# Designing a nanobody against a bacterial SnoaL-like domain-containing protein

Target sequence: MTTTSPPTIDARLAALLDKQEISELLVRYMRAVDRGDVETARACYLPGATEDHGGVFTGTADDYIDSVAEALSHPKGVSSHVTTNILIELDGDRAQAESYVLAFARVRTPEGTVGDSLCGARLLDDLEKVDGRWGLRHRALRWDWNHDMERSEGWVYGLLTDPSNLVKSKKFPDDLVYRSFGENA

Starting nanobody, numbered sequentially rather than by an antibody scheme: EVQLVESGGGLVQPGGSLRLSCAASGFTFKYSDMYWVRQAPGKGLEWVSEIGKWLGTTKYPDSVKGRFTISRDNAKNTLYLQMNSLRPEDTAVYYCAKRNPFVEDPDDDYRGQGTLVTVSS

Backbone model:
Amino acid sequence: MTTTSPPTIDARLAALLDKQEISELLVRYMRAVDRGDVETARACYLPGATEDHGGVFTGTADDYIDSVAEALSHPKGVSSHVTTNILIELDGDRAQAESYVLAFARVRTPEGTVGDSLCGARLLDDLEKVDGRWGLRHRALRWDWNHDMERSEGWVYGLLTDPSNLVKSKKFPDDLVYRSFGENA
Amino acid sequence: EVQLVESGGGLVQPGGSLRLSCAASGFTFKYSDMYWVRQAPGKGLEWVSEIGKWLGTTKYPDSVKGRFTISRDNAKNTLYLQMNSLRPEDTAVYYCAKRNPFVEDPDDDYRGQGTLVTVSS
Repeated sequence: MTTTSPPTIDARLAALLDKQEISELLVRYMRAVDRGDVETARACYLPGATEDHGGVFTGTADDYIDSVAEALSHPKGVSSHVTTNILIELDGDRAQAESYVLAFARVRTPEGTVGDSLCGARLLDDLEKVDGRWGLRHRALRWDWNHDMERSEGWVYGLLTDPSNLVKSKKFPDDLVYRSFGENA
Repeated sequence: EVQLVESGGGLVQPGGSLRLSCAASGFTFKYSDMYWVRQAPGKGLEWVSEIGKWLGTTKYPDSVKGRFTISRDNAKNTLYLQMNSLRPEDTAVYYCAKRNPFVEDPDDDYRGQGTLVTVSS
């Protein structure tokens, strides 16, 4: 933008809508991952998109999704990915996004002990708008820190109700988030 | 259906070597972390080796480190365990296993029927 005129209001509104759509794409991906909604996670990528998972995987997004699908969709799996600090740069039908992720997972060690792991990481995404929809063209993950912990299930130091009364999240398609409009769980 | 079929066990003298194989079917082998576990007579299961799906990173407990080598051939859907410098305490039924480390319940693991390794004079 080296013209003598600033962007029009219409151009600024279009940019705002694009950034909103991209932001929702990024968080829709993480819901899909945490709920084991494998095909929604796959659909966040454009055909032929690529994944650089920060030293643990490099290849097509389809191969990456296929390689984690069973783990993500297992009904007893527990994970939570919190996406935040989203910054987006637009260039027409292309975009670059940075986001921060806090990624919690419950794991079983090779020795069979259950533990919890919390990772901090950044996602550096290249996106394209194709046929009116934004999608991931390339995703790069960069690790910042990790904290491995022993499992603790004190539920606020015993201050909540009996743990057997807690209504836990479920995986796709049974989780409450997938309810039809107007239906109660 | 997930199937894991171990072979290659037998009788070997102390200091000898054996190579175990595990034929896998019913799942996408290249997308699974794979394991060897063993059960000595009258004992519980002991983890003895792990190989990762993406980078092929291997891990071993101290009891076998330096003597056992896990490997995989994704084109043949086959897992291997090379066991060298065998000792009488390595006598066990060896099982090939498929585990999901992000699931806390070991009852969801898959194991084959096992192959017996006897290390004896």

All structures and binding outcomes here are computed predictions, not measurements.

## 1. Arg99Lys

Binder Arg99, in CDR3, hydrogen-bonds to the backbone of target Pro110 and lies near the like-charged target Arg108. Lysine ranks worse than the parent sequence, the best design so far, which changes only when a variant outranks it. The hydrogen bond and charge pairing both persist, so the cost may be indirect: binder Asp108 loses its salt bridge to target Lys76.

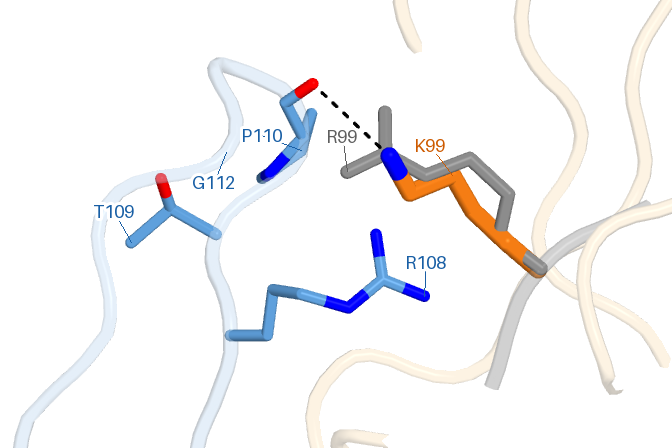
Arg99Lys near target Arg108 and Pro110, with the old side chain gray, the new one orange and target residues blue. Dashes in these pictures mark polar contacts in a single prediction; the text follows the consensus of the predictions, so the two can differ.

## 2. Val103Thr

Val103 in CDR3 rests against target His74 and Lys76, and its backbone hydrogen-bonds to target Arg108. The mutation is computed to be strongly unfavorable. Threonine keeps His74 and the backbone bond but loses Lys76. Since the two side chains are similar in size, the added polarity is a likely cause.

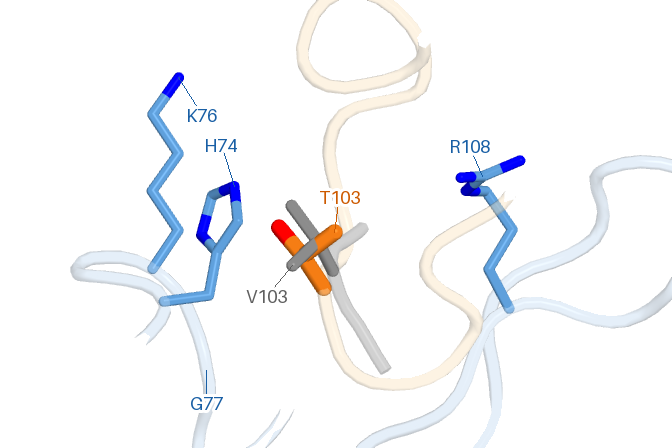
Val103Thr beside target His74, Lys76 and Arg108.

## 3. Arg99Met + Val103Thr + Asp105Thr

In the parent CDR3, Arg99 bonds to target Pro110, Val103 touches target His74 and Lys76, and Asp105 forms a salt bridge with that lysine. This variant ranks worse. Met99 lies against Pro110 and Thr103 against His74, but the salt bridge disappears. The penalty is smaller than for Val103Thr alone, suggesting that the other mutations together partly compensate.

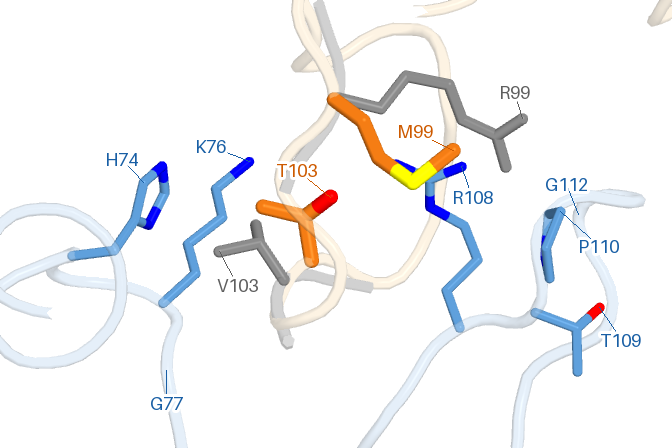
Val103Thr and Arg99Met with target His74, Lys76, Arg108 and Pro110.

## 4. Lys98Arg

Lys98 in CDR3 forms a salt bridge with Glu70 on a target helix. Arginine is computed to be unfavorable. The bridge survives, while binder Glu104 loses contact with target Val114. The bulkier charged group may disturb the loop, though the contacts give no clear explanation.

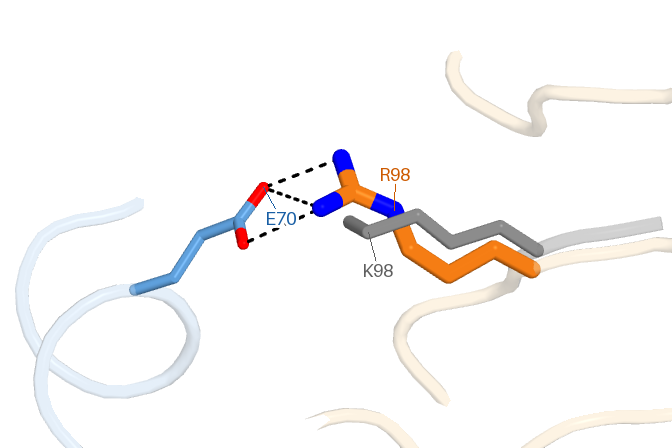
Lys98Arg next to target Glu70.

## 5. Tyr31Lys

Tyr31 in CDR1 lies against Asp66 and Ser67 of the target helix. With lysine, the design ranks far worse. No reliable pose is predicted, so contacts cannot explain the result. A nearby acidic residue evidently does not guarantee that a positive charge will help.

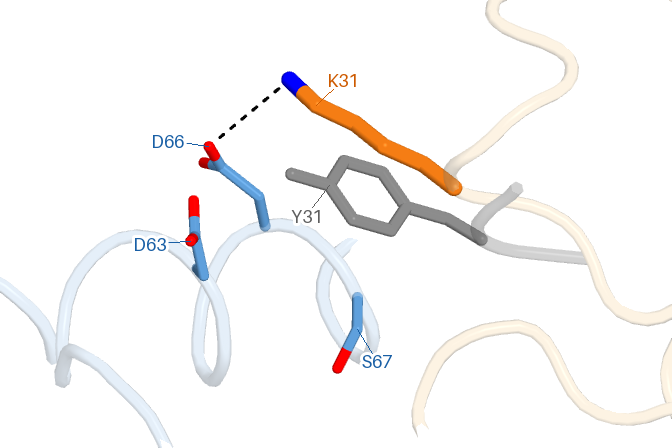
Tyr31Lys with target Asp63, Asp66 and Ser67.

## 6. Val103Ala

This mutation shortens the binder valine that touches target His74 and Lys76. It ranks worse. Alanine retains His74 and the backbone bond to target Arg108 but no longer reaches Lys76. It costs less than threonine, suggesting that a smaller nonpolar group is tolerated better here than a hydroxyl.

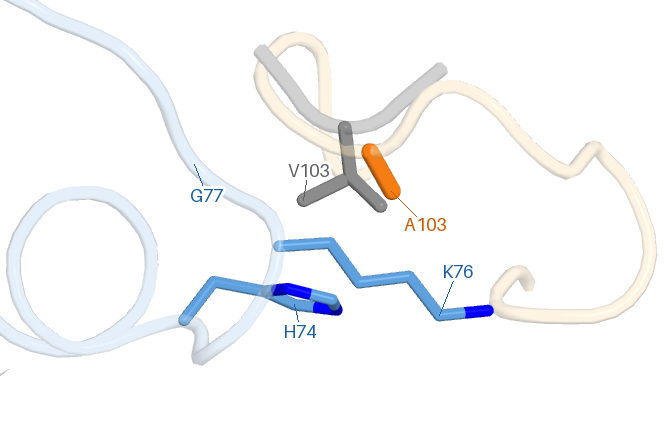
Val103Ala beside target His74, Lys76 and Gly77.

## 7. Asn100Ile

Asn100 in CDR3 contacts Ala71 on the target helix. Isoleucine is computed to be unfavorable. It leans on target His74 instead, and binder Pro101 loses its backbone hydrogen bond with target Arg108. The branched side chain may pull the loop away from that target strand.

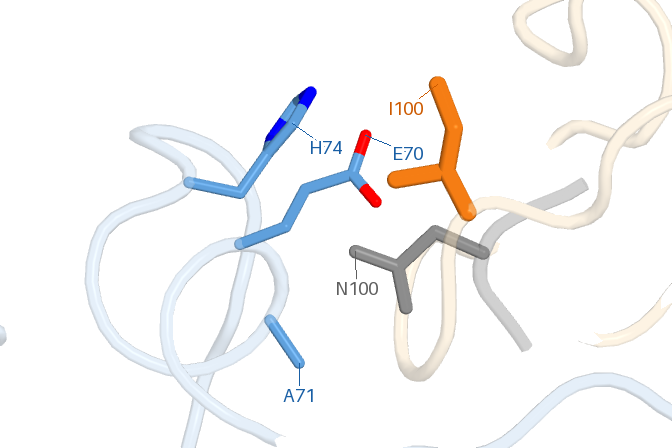
Asn100Ile near target Glu70, Ala71 and His74.

## 8. Phe102Leu

Phe102 in CDR3 covers the target strand residues Ala105 and Val107. Leucine ranks about the same and is not carried forward. It only grazes these residues and their surroundings, so an aromatic ring appears dispensable at this nonpolar patch.

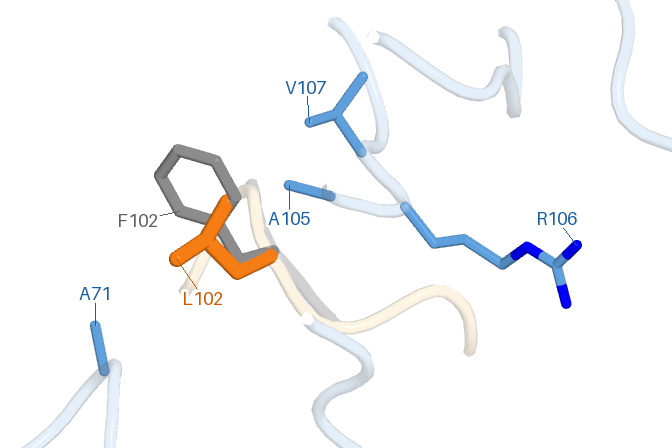
Phe102Leu with target Ala71, Ala105 and Val107.

## 9. Trp54Phe + Arg99Ala + Phe102Tyr

Trp54 in CDR2 nestles among target Val56, Phe57, Tyr64, Ser67 and Val68, hydrogen-bonding to Ser67. Binder Arg99 bonds to target Pro110, and binder Phe102 covers target Ala105 and Val107. The combination ranks far worse. Tyr102 preserves its contacts, but Phe54 reaches only Phe57 and Ser67, and Ala99 loses the Pro110 bond. Either loss could contribute.

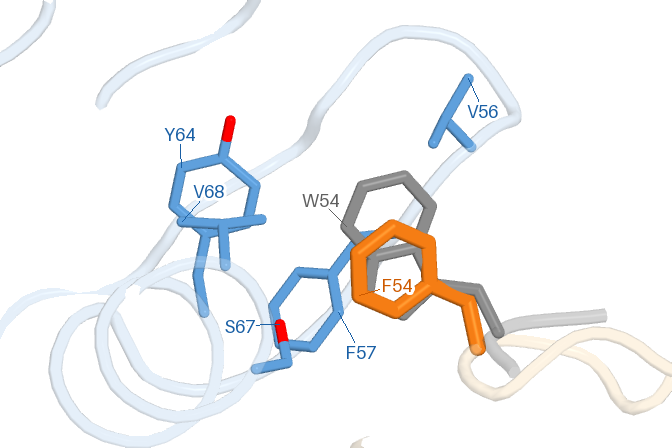
Trp54Phe among target Val56, Phe57, Tyr64, Ser67 and Val68.

## 10. Trp54Phe

Here only binder Trp54 changes, where it spans a target strand and helix. On its own, phenylalanine ranks worse. It gives up target Val56, Tyr64 and Val68 and the hydrogen bond to Ser67, and binder Leu55 also leaves Val56. Tryptophan probably suits this largely hydrophobic surface because its larger ring system provides both coverage and an NH donor.

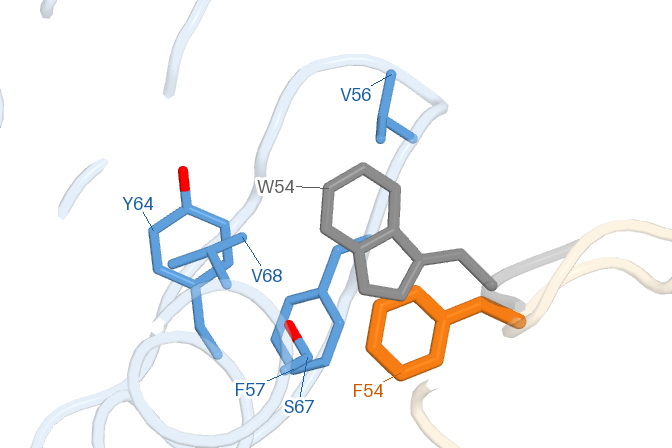
Trp54Phe with target Val56, Phe57, Tyr64, Ser67 and Val68.

## 11. Pro101Lys + Phe102Ser + Val103Ser

This CDR3 segment makes backbone bonds to target Arg108 and touches target Ala105, Val107, His74 and Lys76. Replacing it is computed to be strongly unfavorable. The model cannot place the binder with confidence. Losing consecutive nonpolar side chains is a plausible cause, but no single mutation can be blamed.

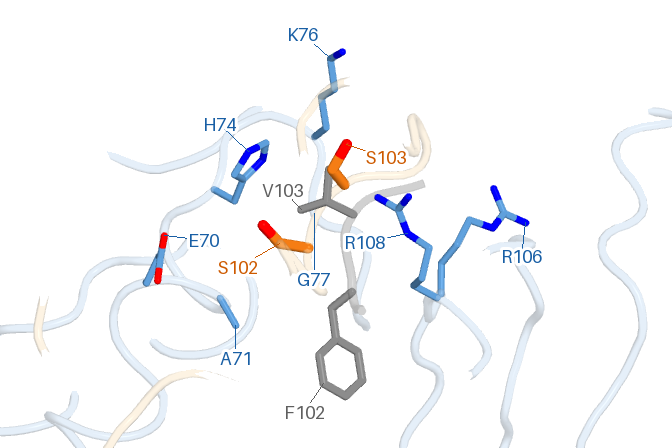
Phe102Ser and Val103Ser near target Ala71, His74, Lys76 and Arg108.

## 12. Tyr31Asn + Glu50Thr + Asp108Asn

Binder Tyr31 touches target Asp66 and Ser67, while Glu50 in CDR2 just brushes target Pro110. Asp108 in CDR3 contacts target His74 and forms a salt bridge with target Lys76. The variant ranks better and becomes the parent sequence.

Asn31 hydrogen-bonds to the Asp66 backbone and still touches Ser67, and Thr50 remains peripheral. Asn108 exchanges the salt bridge for a hydrogen bond to His74. The new bond to the helix backbone may help, but the individual effects are not separated here.

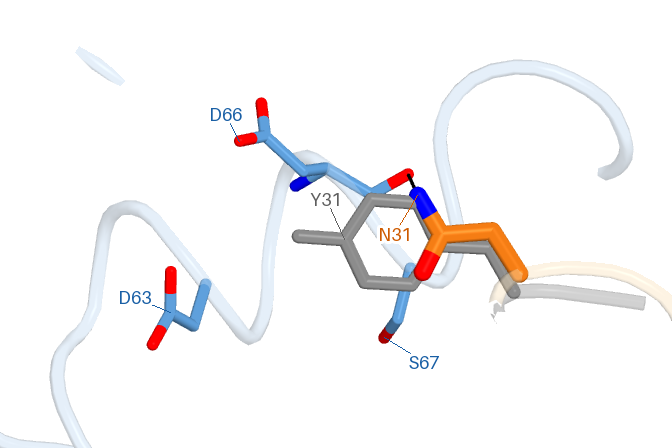
Tyr31Asn beside target Asp63, Asp66 and Ser67.

## 13. Trp54Met + Phe102Asp + Glu104Gln

Binder Trp54 and Phe102 cover their hydrophobic patches, while Glu104 in CDR3 touches target Val114 and pairs with target Arg151. Against the new parent sequence, this variant ranks far worse. The pose shifts: Met54 holds only target Val56 and Phe57, Asp102 moves to target His74 and Lys76, and Gln104 makes hydrogen bonds in place of the salt bridge. Reduced hydrophobic contact probably contributes.

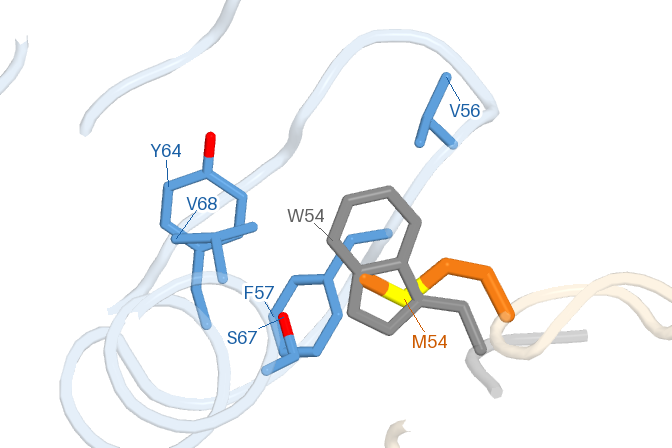
Trp54Met among target Val56, Phe57, Tyr64, Ser67 and Val68.

## 14. Asn108Asp

Binder Asn108, which hydrogen-bonds to target His74, returns to aspartate. The reversion is computed to be favorable and joins Asn31 and Thr50 in the parent sequence. The salt bridge to target Lys76 returns, as does binder Val103's contact with that lysine. A negative charge seems preferable here, implying that variant 12 improved despite Asp108Asn.

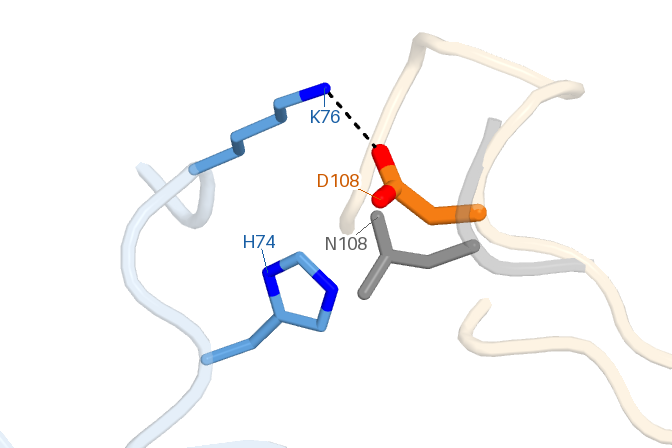
Asn108Asp with target His74 and Lys76.

## 15. Leu55Met + Lys98Tyr + Asn100Val

Leu55 in CDR2 touches target Val56, while binder Lys98 pairs with target Glu70 and binder Asn100 contacts target Ala71. Together the mutations rank far worse. Met55 keeps Val56, but Tyr98 offers Glu70 only a hydrogen bond. Val100 moves to target His74, and binder Pro101 loses its backbone bond. This echoes Asn100Ile and hints that branching at position 100 is part of the problem.

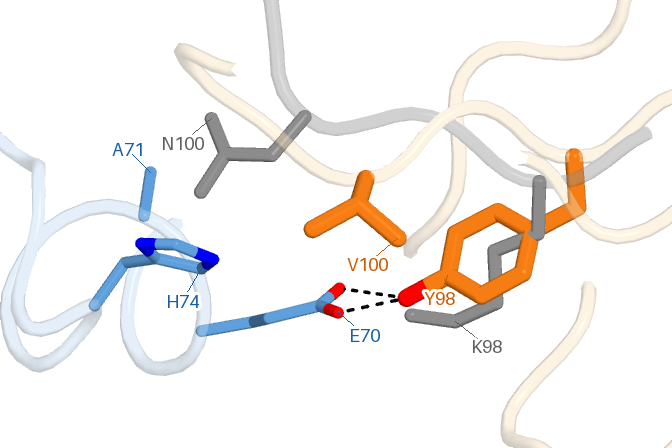
Asn100Val and Lys98Tyr near target Glu70, Ala71 and His74.

## 16. Asp109Glu

Asp109 in CDR3 forms a salt bridge with target Arg108. Lengthening it is computed to be unfavorable. Glutamate keeps the bridge, but binder Val103 loses its backbone bond to the same arginine. The extra methylene may disturb the geometry around this shared partner.

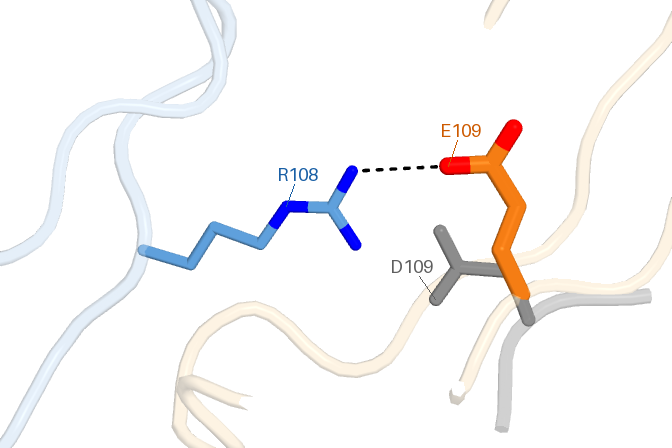
Asp109Glu next to target Arg108.

## 17. Pro101Ile

Pro101 in CDR3 pairs backbone to backbone with target Arg108. Isoleucine leaves the ranking essentially unchanged, and the parent sequence stays. The hydrogen bond persists, suggesting that the main chain matters more here than the proline ring.

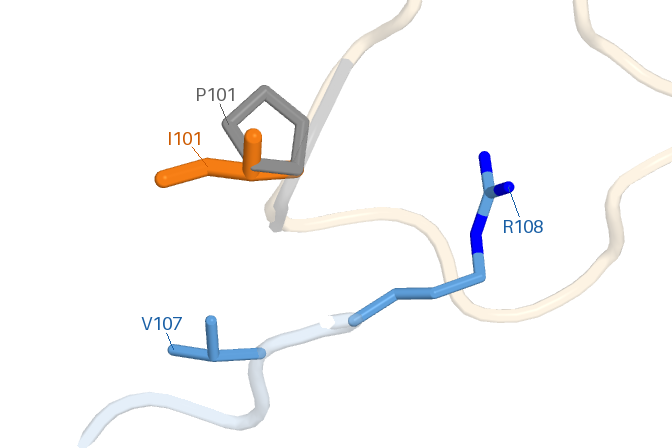
Pro101Ile beside target Val107 and Arg108.

## The final design and what the target favors

The best design is variant 14, which carries Tyr31Asn + Glu50Thr and ranks far better than the start. Neither mutation was tried alone, so the credit belongs to the pair.

Final sequence: EVQLVESGGGLVQPGGSLRLSCAASGFTFKNSDMYWVRQAPGKGLEWVSTIGKWLGTTKYPDSVKGRFTISRDNAKNTLYLQMNSLRPEDTAVYYCAKRNPFVEDPDDDYRGQGTLVTVSS

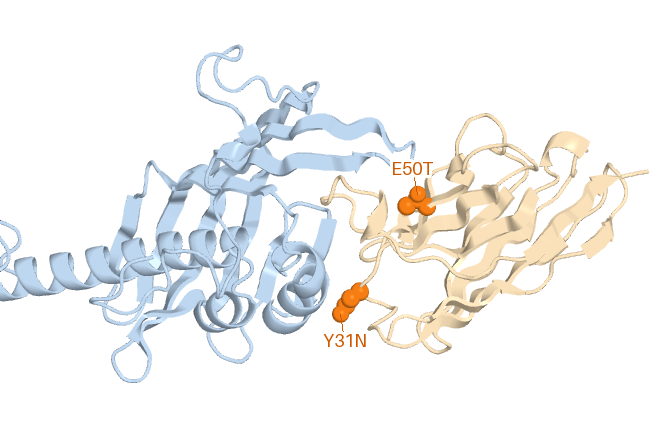
The final complex, with the target pale blue, the binder pale orange and side chains that differ from the start as orange spheres.

Along the target helix and neighboring strand, the predictions favor tryptophan at binder position 54, lysine at 98 facing target Glu70, and asparagine at 100. They also favor asparagine at 31, bonded to the helix backbone, in combination with threonine at 50.

Elsewhere in CDR3, they favor arginine at 99, nonpolar valine at 103, and backbone bonds from 101 and 103 to target Arg108. Acidic side chains complement the target's basic ones: binder Glu104 meets target Arg151, binder Asp105 and Asp108 meet target Lys76, and binder Asp109 meets target Arg108. Binder positions 101 and 102 are more flexible, accepting isoleucine and leucine respectively.

The predictions argue against shrinking binder Trp54, placing lysine at 31, branched hydrophobic residues at 100 or a hydroxyl at 103, and neutralizing binder Asp108. Even charge-preserving mutations at 98, 99 and 109 rank worse, so side-chain length and shape appear to matter alongside charge.